Target: the host cell division inhibitor Icd-like protein from Gammaproteobacteria, possibly a single domain of it.

Target sequence: MREQPPTRHRPTLYLVYATPLADGRTVKDTVAARDEDEAYQKARELYPRDRFAVTVYLQSADDD

Starting antibody Fv, numbered sequentially along each chain: VH: EVQLVESGGGVVQPGGSLRLSCVASGFTFSRSSMNWVRQAPGKGLEWVAFVSKYGYEEYYAESVRGRFTISRDDSKNTVFLQMDSLRPEDTAIYYCAKGLEKPRRGNLMMGIDHWGQGTLVTVSS VL: QSALTQPASVSGSPGQSITISCTGTSSDVGGFESVSWYRQHPGEAPKAIIFDASIRASGISNRFSGSKFGNTASLTISGLQAEDEADYYCAAYNLKTYALFGGGTKVTVL

Predicted starting complex, target first:
Amino acid sequence: MREQPPTRHRPTLYLVYATPLADGRTVKDTVAARDEDEAYQKARELYPRDRFAVTVYLQSADDD
Amino acid sequence: EVQLVESGGGVVQPGGSLRLSCVASGFTFSRSSMNWVRQAPGKGLEWVAFVSKYGYEEYYAESVRGRFTISRDDSKNTVFLQMDSLRPEDTAIYYCAKGLEKPRRGNLMMGIDHWGQGTLVTVSS
Amino acid sequence: QSALTQPASVSGSPGQSITISCTGTSSDVGGFESVSWYRQHPGEAPKAIIFDASIRASGISNRFSGSKFGNTASLTISGLQAEDEADYYCAAYNLKTYALFGGGTKVTVL
């Protein structure tokens, strides 16, 4: 028990919606990020512009 | 009260250019997506272009891709449509439209919740 | 890719109910909670009526209701009134098509 007490901060989760530019259904995902800019960056690493349309939203407690 | 006021429409020859503007008020502009939707005389509605909240993403209808550019200036609550290489079939009323995007029931609710009055673009040879 | 199909016109008498259909492929309307309805009076901008197939937009009378089953969304106007005479458009939304409108339905009040 020599580690610091757990912080009350949890990773902030962002919902990711990614729709293939080719035919296909929208993929739903999550990324951990500190803010929306970081969430977009992480989403675009997973879902490149030449293949997907993308948006992100802060996950709320109601969406769990 | 949400208000969207378009300007910049007019008459132009084929091959010409126009720039439309839409000044927004009554909501947090930077947090909303914005759209342009057009309506040719006597015809239905056609979506033209989309710019996401904060300007992260831009999407275009196939009919205008490569000729039109949507952009936003969040410091001025303004969305723009730059229209180049205009054709007679681009003749329409162009509406500025406020997007509604909201996660709901594990999906993304999408729509247009407010429309401007429109600005007329006529492309005539 | 797919067009949304609406009837060109629908008519009814005052006080009656009418229903406007909007049919697409499974990827358009069958994506469900992405369908919206808009009303346009002559010479005016469109106005939102329904979001997510069934949620009324702010200020819209409960005479307007929406539903979706399979690849068909429906807008029902009960207690039909003269001011309901307008053009009505459905729209399906996703990130890649952004907004795909139906061809519109002219509602006439007899």

Every structure and outcome here is a computer prediction, with nothing measured at the bench.

## Variant 1

Changing heavy Tyr54 to Phe, Pro103 to Glu and Gly106 to Ala is expected to lower affinity sharply. In the baseline, Tyr54 rests against target Glu36, Pro103 lies on target Leu15 and Tyr57, and the Gly106 backbone hydrogen-bonds to target Lys28. The variant has no reliable placement. A charge on the hydrophobic Leu15 patch is a plausible cost, but the changes cannot be separated.

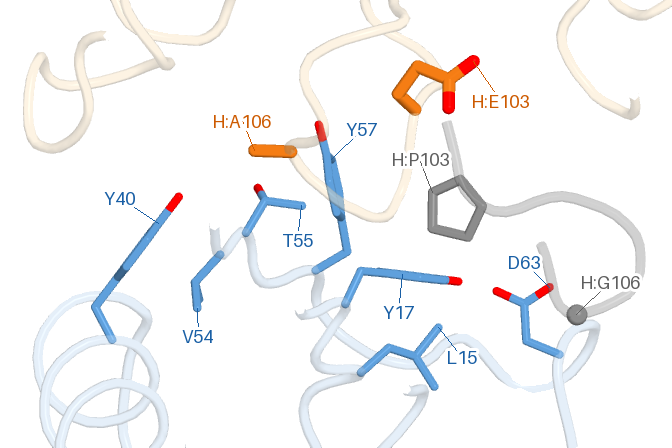
Heavy Pro103 to Glu and Gly106 to Ala, overlaid on the baseline pose near target Leu15 and Tyr57, with old side chains gray, new ones orange and target residues blue. Here and below, any dashes link polar atoms that lie close in one sampled model; only those that persist from model to model count as bonds in the text.

## Variant 2

After heavy Tyr56 to Phe, heavy Asn107 to Ser and light Leu95 to Phe, the binder is predicted to bind far more loosely. Phe56 lacks the hydroxyl for a hydrogen bond to target Asp37, and Ser107 may be too short to reach target Lys28 as Asn does. Phe95 may crowd the strand surface Leu covers, around target Tyr17, Thr19 and Thr55. With no dependable pose, these remain guesses.

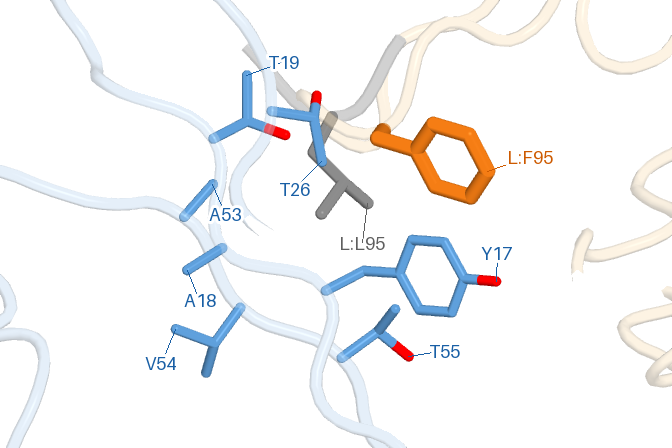
Light Leu95 to Phe beside target Tyr17, Thr19 and Thr55.

## Variant 3

Predicted binding after heavy Tyr54 to His and Tyr56 to Arg: improved, tentatively. In CDR-H2, Arg56 replaces the hydrogen bond to target Asp37 with salt bridges to both Glu36 and Asp37, while still lying against Tyr40. His54 only grazes target Glu36, and heavy Glu57 stops resting on target Tyr40. A positive charge facing this acidic helix is the likeliest benefit, though it is not isolated. Both changes enter the baseline.

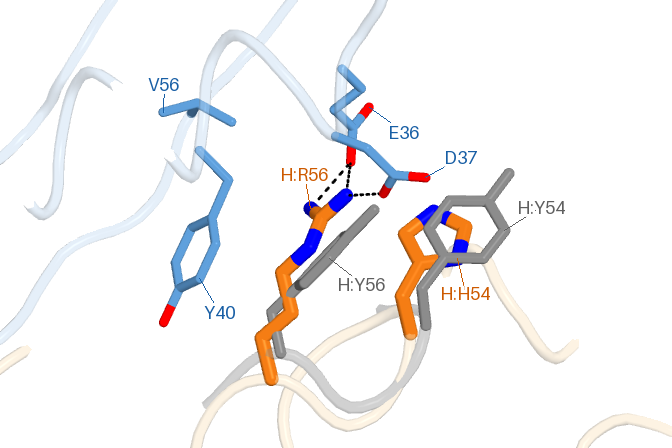
Heavy Tyr56 to Arg and Tyr54 to His near target Glu36, Asp37 and Tyr40.

## Variant 4

Changing heavy Tyr59 to Trp and light Thr97 to Ile is expected to raise affinity. In this baseline Tyr59 only brushes target Ala53 and Val54, whereas the larger indole settles against Leu21 and Ala53, plausibly burying more hydrophobic surface. Neither residue at light 97 makes lasting target contact. Light Glu33 also gains a hydrogen bond to target Thr26. Both changes carry forward.

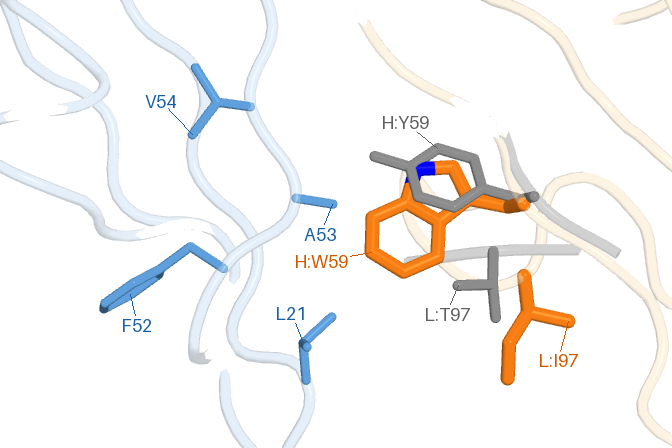
Heavy Tyr59 to Trp and light Thr97 to Ile, with target Leu21, Ala53 and Val54.

## Variant 5

After heavy Glu101 to Met and light Gly30 to Asn, the binder is predicted to bind about as before. Asn30 gives CDR-L1 new contacts, lying against target Arg25 and hydrogen-bonding to the Gly24 backbone. Met101, like Glu, only skims the target. Heavy Lys102 gains a salt bridge to target Asp63, and heavy Pro103 meets target Asp62. Losing the hydrogen bonds from heavy Gly106 to target Lys28 and light Glu33 to target Thr26 may offset these gains. The baseline stays.

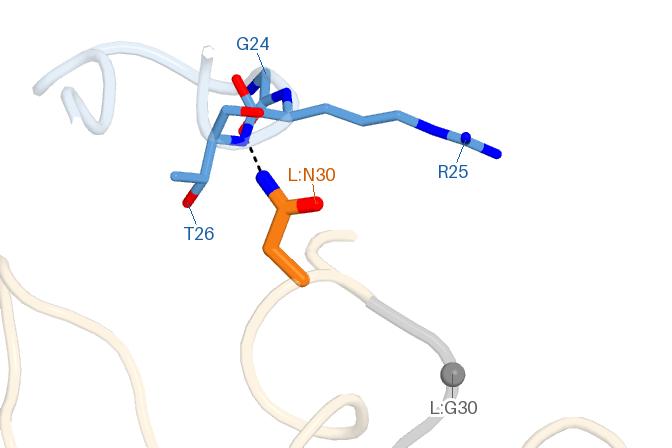
Light Gly30 to Asn near target Gly24, Arg25 and Thr26, with the old binder overlaid on the new pose.

## Variant 6

Predicted binding after heavy Arg56 to Gly, heavy Leu108 to Arg and light Lys96 to Gly: greatly reduced. No trustworthy pose emerges. Gly56 cannot bridge to target Glu36 and Asp37, and Arg108 puts a charge where Leu lies against target Tyr17 and Tyr57. Gly96 removes a side chain that contacts target Thr19 and Leu21 and hydrogen-bonds to the nearby backbone. Any of these could contribute.

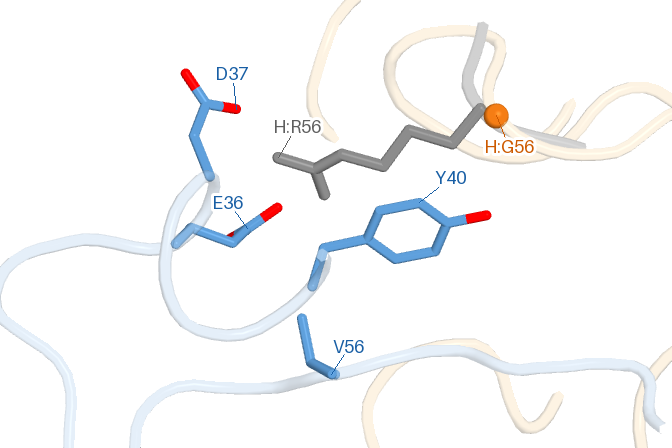
Heavy Arg56 to Gly, overlaid on the baseline pose near target Glu36, Asp37 and Tyr40.

## Variant 7

Changing heavy His54 to Arg and Leu108 to Val is expected to weaken affinity substantially. His54 hydrogen-bonds to target Glu36 in this baseline, while Arg54 forms a salt bridge with Asp37. Val108 still meets target Tyr17 and Tyr57. The pose shifts, however: despite some new contacts, heavy Arg56 and Glu57 let go of target Arg49, and heavy Lys53 leaves target Tyr57. An added salt bridge apparently cannot make up for the rearrangement.

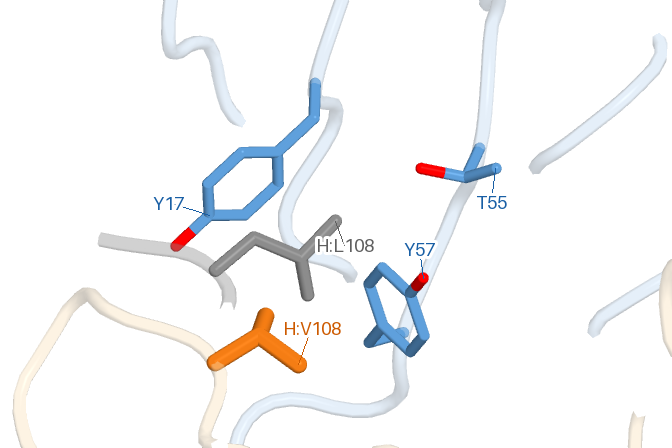
Heavy Leu108 to Val beside target Tyr17, Thr55 and Tyr57.

## Variant 8

After heavy Arg56 to Leu and light Leu95 to Arg, the binder is predicted to bind much more weakly. Leu56 offers no charge to target Glu36 and Asp37. Arg95 brings one to the uncharged patch of target Tyr17, Thr19, Ala53 and Thr55. Both look mismatched, but the variant cannot be placed reliably enough to tell which matters more.

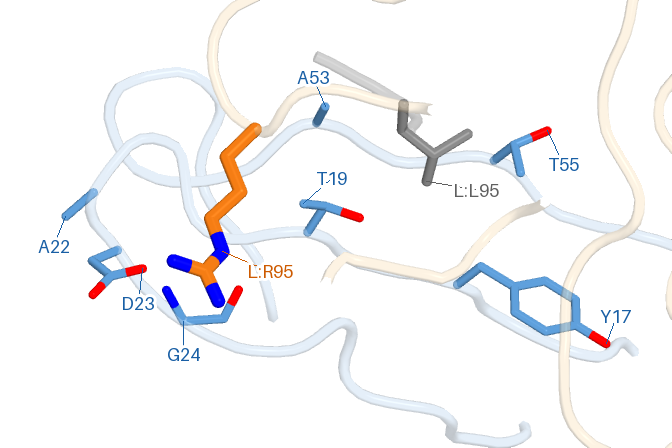
Light Leu95 to Arg, overlaid on the baseline pose near target Tyr17, Thr19, Ala53 and Thr55.

## Variant 9

Predicted binding after heavy Glu101 to Met, light Gly30 to Asn and light Lys96 to Gly: improved, tentatively. The Met101 backbone hydrogen-bonds to target Tyr57, and Asn30 leans on target Arg25. Heavy Lys102 and Pro103 engage target Asp63 and Asp62 respectively, and heavy Glu57 returns to target Tyr40.

Only Gly96 distinguishes this from variant 5, so it appears to tip the balance in this background. Yet it gives up the lysine's contacts with target Thr19 through Ala22 and merely grazes Ala53. A smaller, more flexible residue may let the loops settle better. All three changes join the baseline.

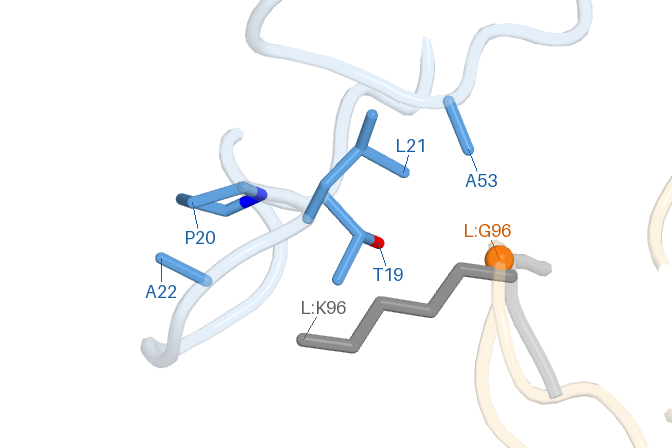
Light Lys96 to Gly near target Thr19, Leu21, Ala22 and Ala53.

## Variant 10

Changing heavy Ser33 to Asp and Ser52 to Ala is expected to lower affinity. Neither position holds the target before or after, so the effect looks indirect. Heavy Arg31 loses its salt bridge to target Glu36, and heavy Lys102 and Pro103 lose their bonds to target Asp63. The serines may help support the contacting loops.

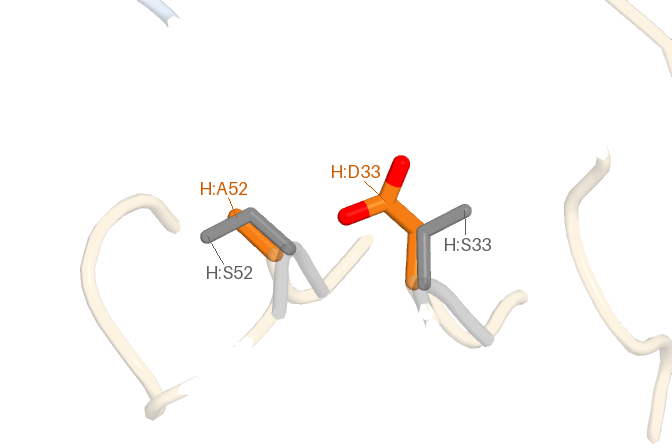
Heavy Ser33 to Asp and Ser52 to Ala, with no target residue close enough to draw.

## Variant 11

After heavy Arg56 to Gln, heavy Arg105 to Ser and light Asn94 to Ala, the binder is predicted to bind far less tightly. Gln56 keeps target Tyr40 but loses the salt bridges to Glu36 and Asp37. Arg105 holds the target's acidic tail, Asp62 to Asp64, through backbone hydrogen bonds and packing, and Ser105 does not. Ala94 drops only faint contacts. Removing positive charge beside both acidic patches is a reasonable explanation.

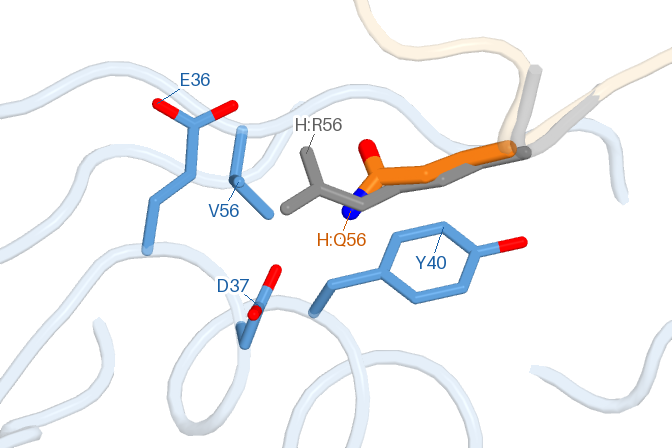
Heavy Arg56 to Gln near target Glu36, Asp37 and Tyr40.

## Variant 12

Predicted binding after heavy Ser33 to Asp and Asn107 to Lys: reduced, tentatively. Asn107 hydrogen-bonds to target Lys28, whereas Lys107 would face a like charge there and only brushes target Tyr17. Asp33 again makes no lasting contact. Heavy Glu57 loses its salt bridge to target Arg49, and heavy Lys102 and Pro103 lose their bonds to target Asp63.

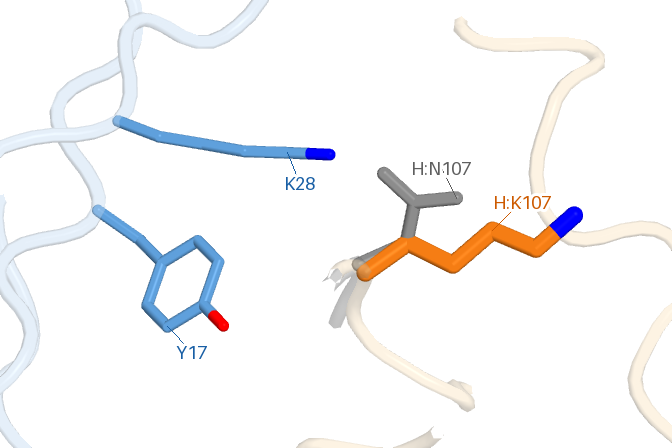
Heavy Asn107 to Lys near target Tyr17 and Lys28.

## Variant 13

Changing heavy Ser33 to Asp, heavy Asn107 to Lys and light Tyr98 to Phe is expected to weaken affinity. The bond to target Lys28 disappears again, and heavy Lys102, Pro103 and Arg104 lose contacts with target Asp63. Light 98 has no sustained target contact as either residue, and removing its hydroxyl does not rescue the pair from variant 12.

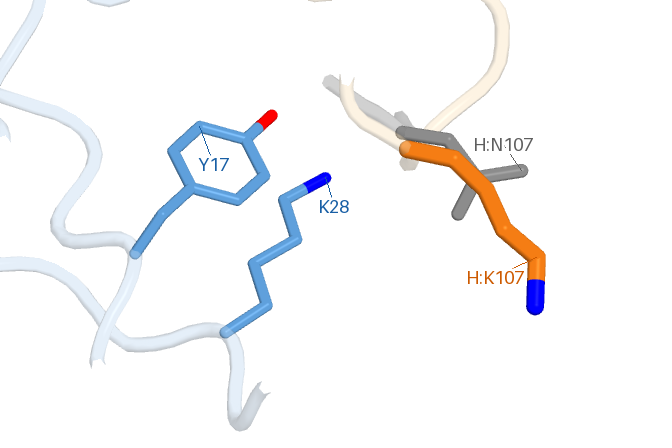
Heavy Asn107 to Lys, with target Tyr17 and Lys28.

## Variant 14

After heavy Arg56 to Tyr, heavy Met101 to Ile and light Tyr98 to Phe, the binder is predicted to bind more loosely. Tyr56 covers target Glu36, Asp37 and Tyr40 and hydrogen-bonds to Asp37, but cannot form salt bridges. Ile101 keeps the backbone bond to target Tyr57, and Phe98 stays out of contact. The lost charge fits variant 3, although bonds to target Asp63 also disappear.

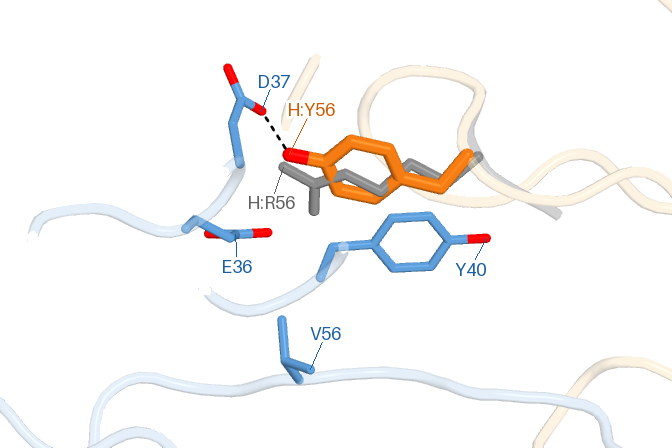
Heavy Arg56 to Tyr beside target Glu36, Asp37 and Tyr40.

## Variant 15

Predicted binding after heavy Ser33 to Asp and light Tyr98 to Phe: reduced, tentatively. Neither position engages the target, yet the links lost in variant 10, to target Glu36 and Asp63, vanish again. Every variant carrying Asp33 falls below the baseline, perhaps because negative charge suits this acidic target poorly. It is never tested alone, and direct contacts do not explain the decline.

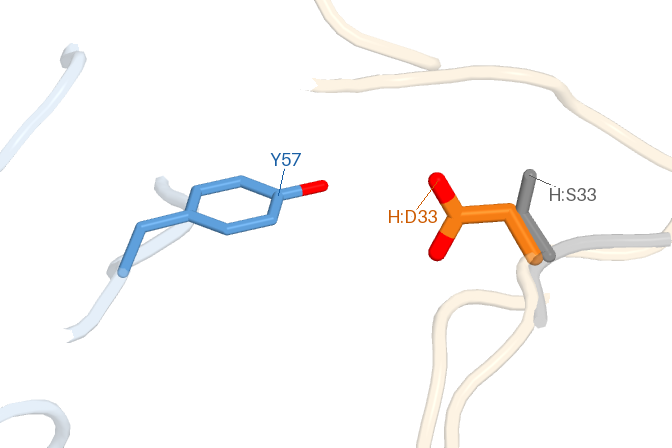
Heavy Ser33 to Asp, with target Tyr57.

## Variant 16

Changing heavy Arg56 to Asn, Pro103 to Leu and Arg105 to Asn is expected to lower affinity sharply. Asn56 retains target Tyr40 without bridging to Glu36 or Asp37. Leu103 still covers target Leu15 and Tyr57 but loses Tyr17, Asp62 and Asp63, and Asn105 leaves the tail. Proline's rigidity may help hold CDR-H3 along that tail, though the lost arginines could also explain the result.

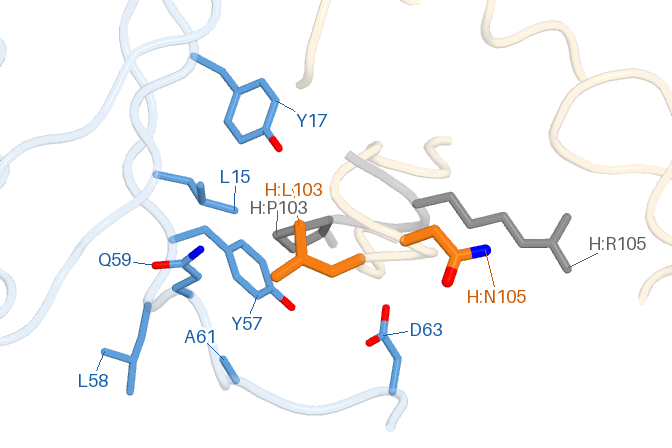
Heavy Pro103 to Leu and Arg105 to Asn, with target Leu15, Tyr17, Tyr57 and Asp63.

## Variant 17

After heavy Arg56 to Ile, heavy Asn107 to Thr and light Gly96 to Ser, the binder is predicted to bind far more weakly. Ile56 rests on target Tyr40 but abandons Glu36 and Asp37, and Thr107 loses the hydrogen bond to target Lys28. Ser96 only skims target Thr19 and Ala53. Heavy His54 gains a hydrogen bond to target Glu36, apparently too little to compensate.

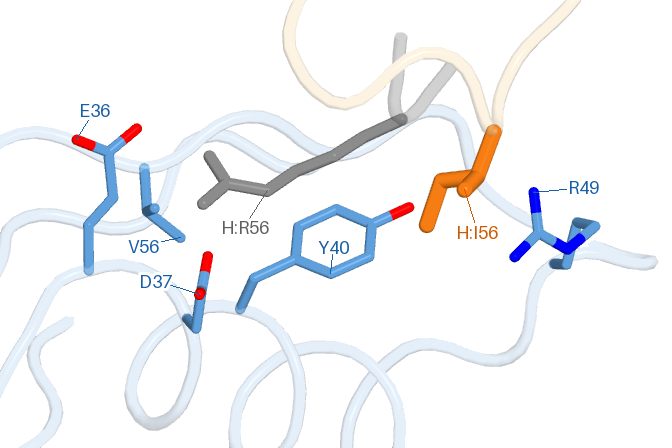
Heavy Arg56 to Ile near target Glu36, Asp37, Tyr40 and Arg49.

## The resulting design

Variant 9 is the best overall, predicted to bind far better than the start, with moderate confidence in its interface. It carries heavy His54, Arg56, Trp59 and Met101, and light Asn30, Gly96 and Ile97.

Final sequence: VH: EVQLVESGGGVVQPGGSLRLSCVASGFTFSRSSMNWVRQAPGKGLEWVAFVSKHGREEWYAESVRGRFTISRDDSKNTVFLQMDSLRPEDTAIYYCAKGLMKPRRGNLMMGIDHWGQGTLVTVSS VL: QSALTQPASVSGSPGQSITISCTGTSSDVNGFESVSWYRQHPGEAPKAIIFDASIRASGISNRFSGSKFGNTASLTISGLQAEDEADYYCAAYNLGIYALFGGGTKVTVL

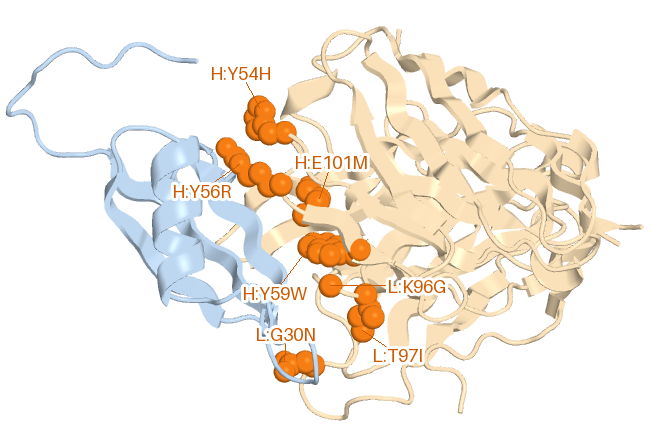
The whole final complex, with the target pale blue, the binder pale orange and side chains that differ from the start as orange spheres.

## What the target wants

The predictions favor positive charge facing the target's acidic patches. Heavy Arg56 bridges target Glu36 and Asp37, with heavy Arg31 and Lys53 also pairing with Glu36. Heavy Lys102, Arg104 and Arg105 line the target's Asp62 to Asp64 tail. Basic target residues take different partners: heavy Glu57 for Arg44 and Arg49, and neutral heavy Asn107 for Lys28.

On the target's strands, the predictions favor hydrophobic side chains: heavy Pro103 and Leu108 against Tyr17 and Tyr57, light Leu95 against Tyr17, Thr19 and Thr55, and heavy Trp59 against Ala53. Light 96 does well as Gly alongside heavy Met101 and light Asn30.

They disfavor charges at heavy 103, heavy 108 or light 95, Asp at heavy 33, and replacing heavy Arg56, Arg105 or Asn107. Because those changes always come with others, each is a tendency whose individual weight remains uncertain.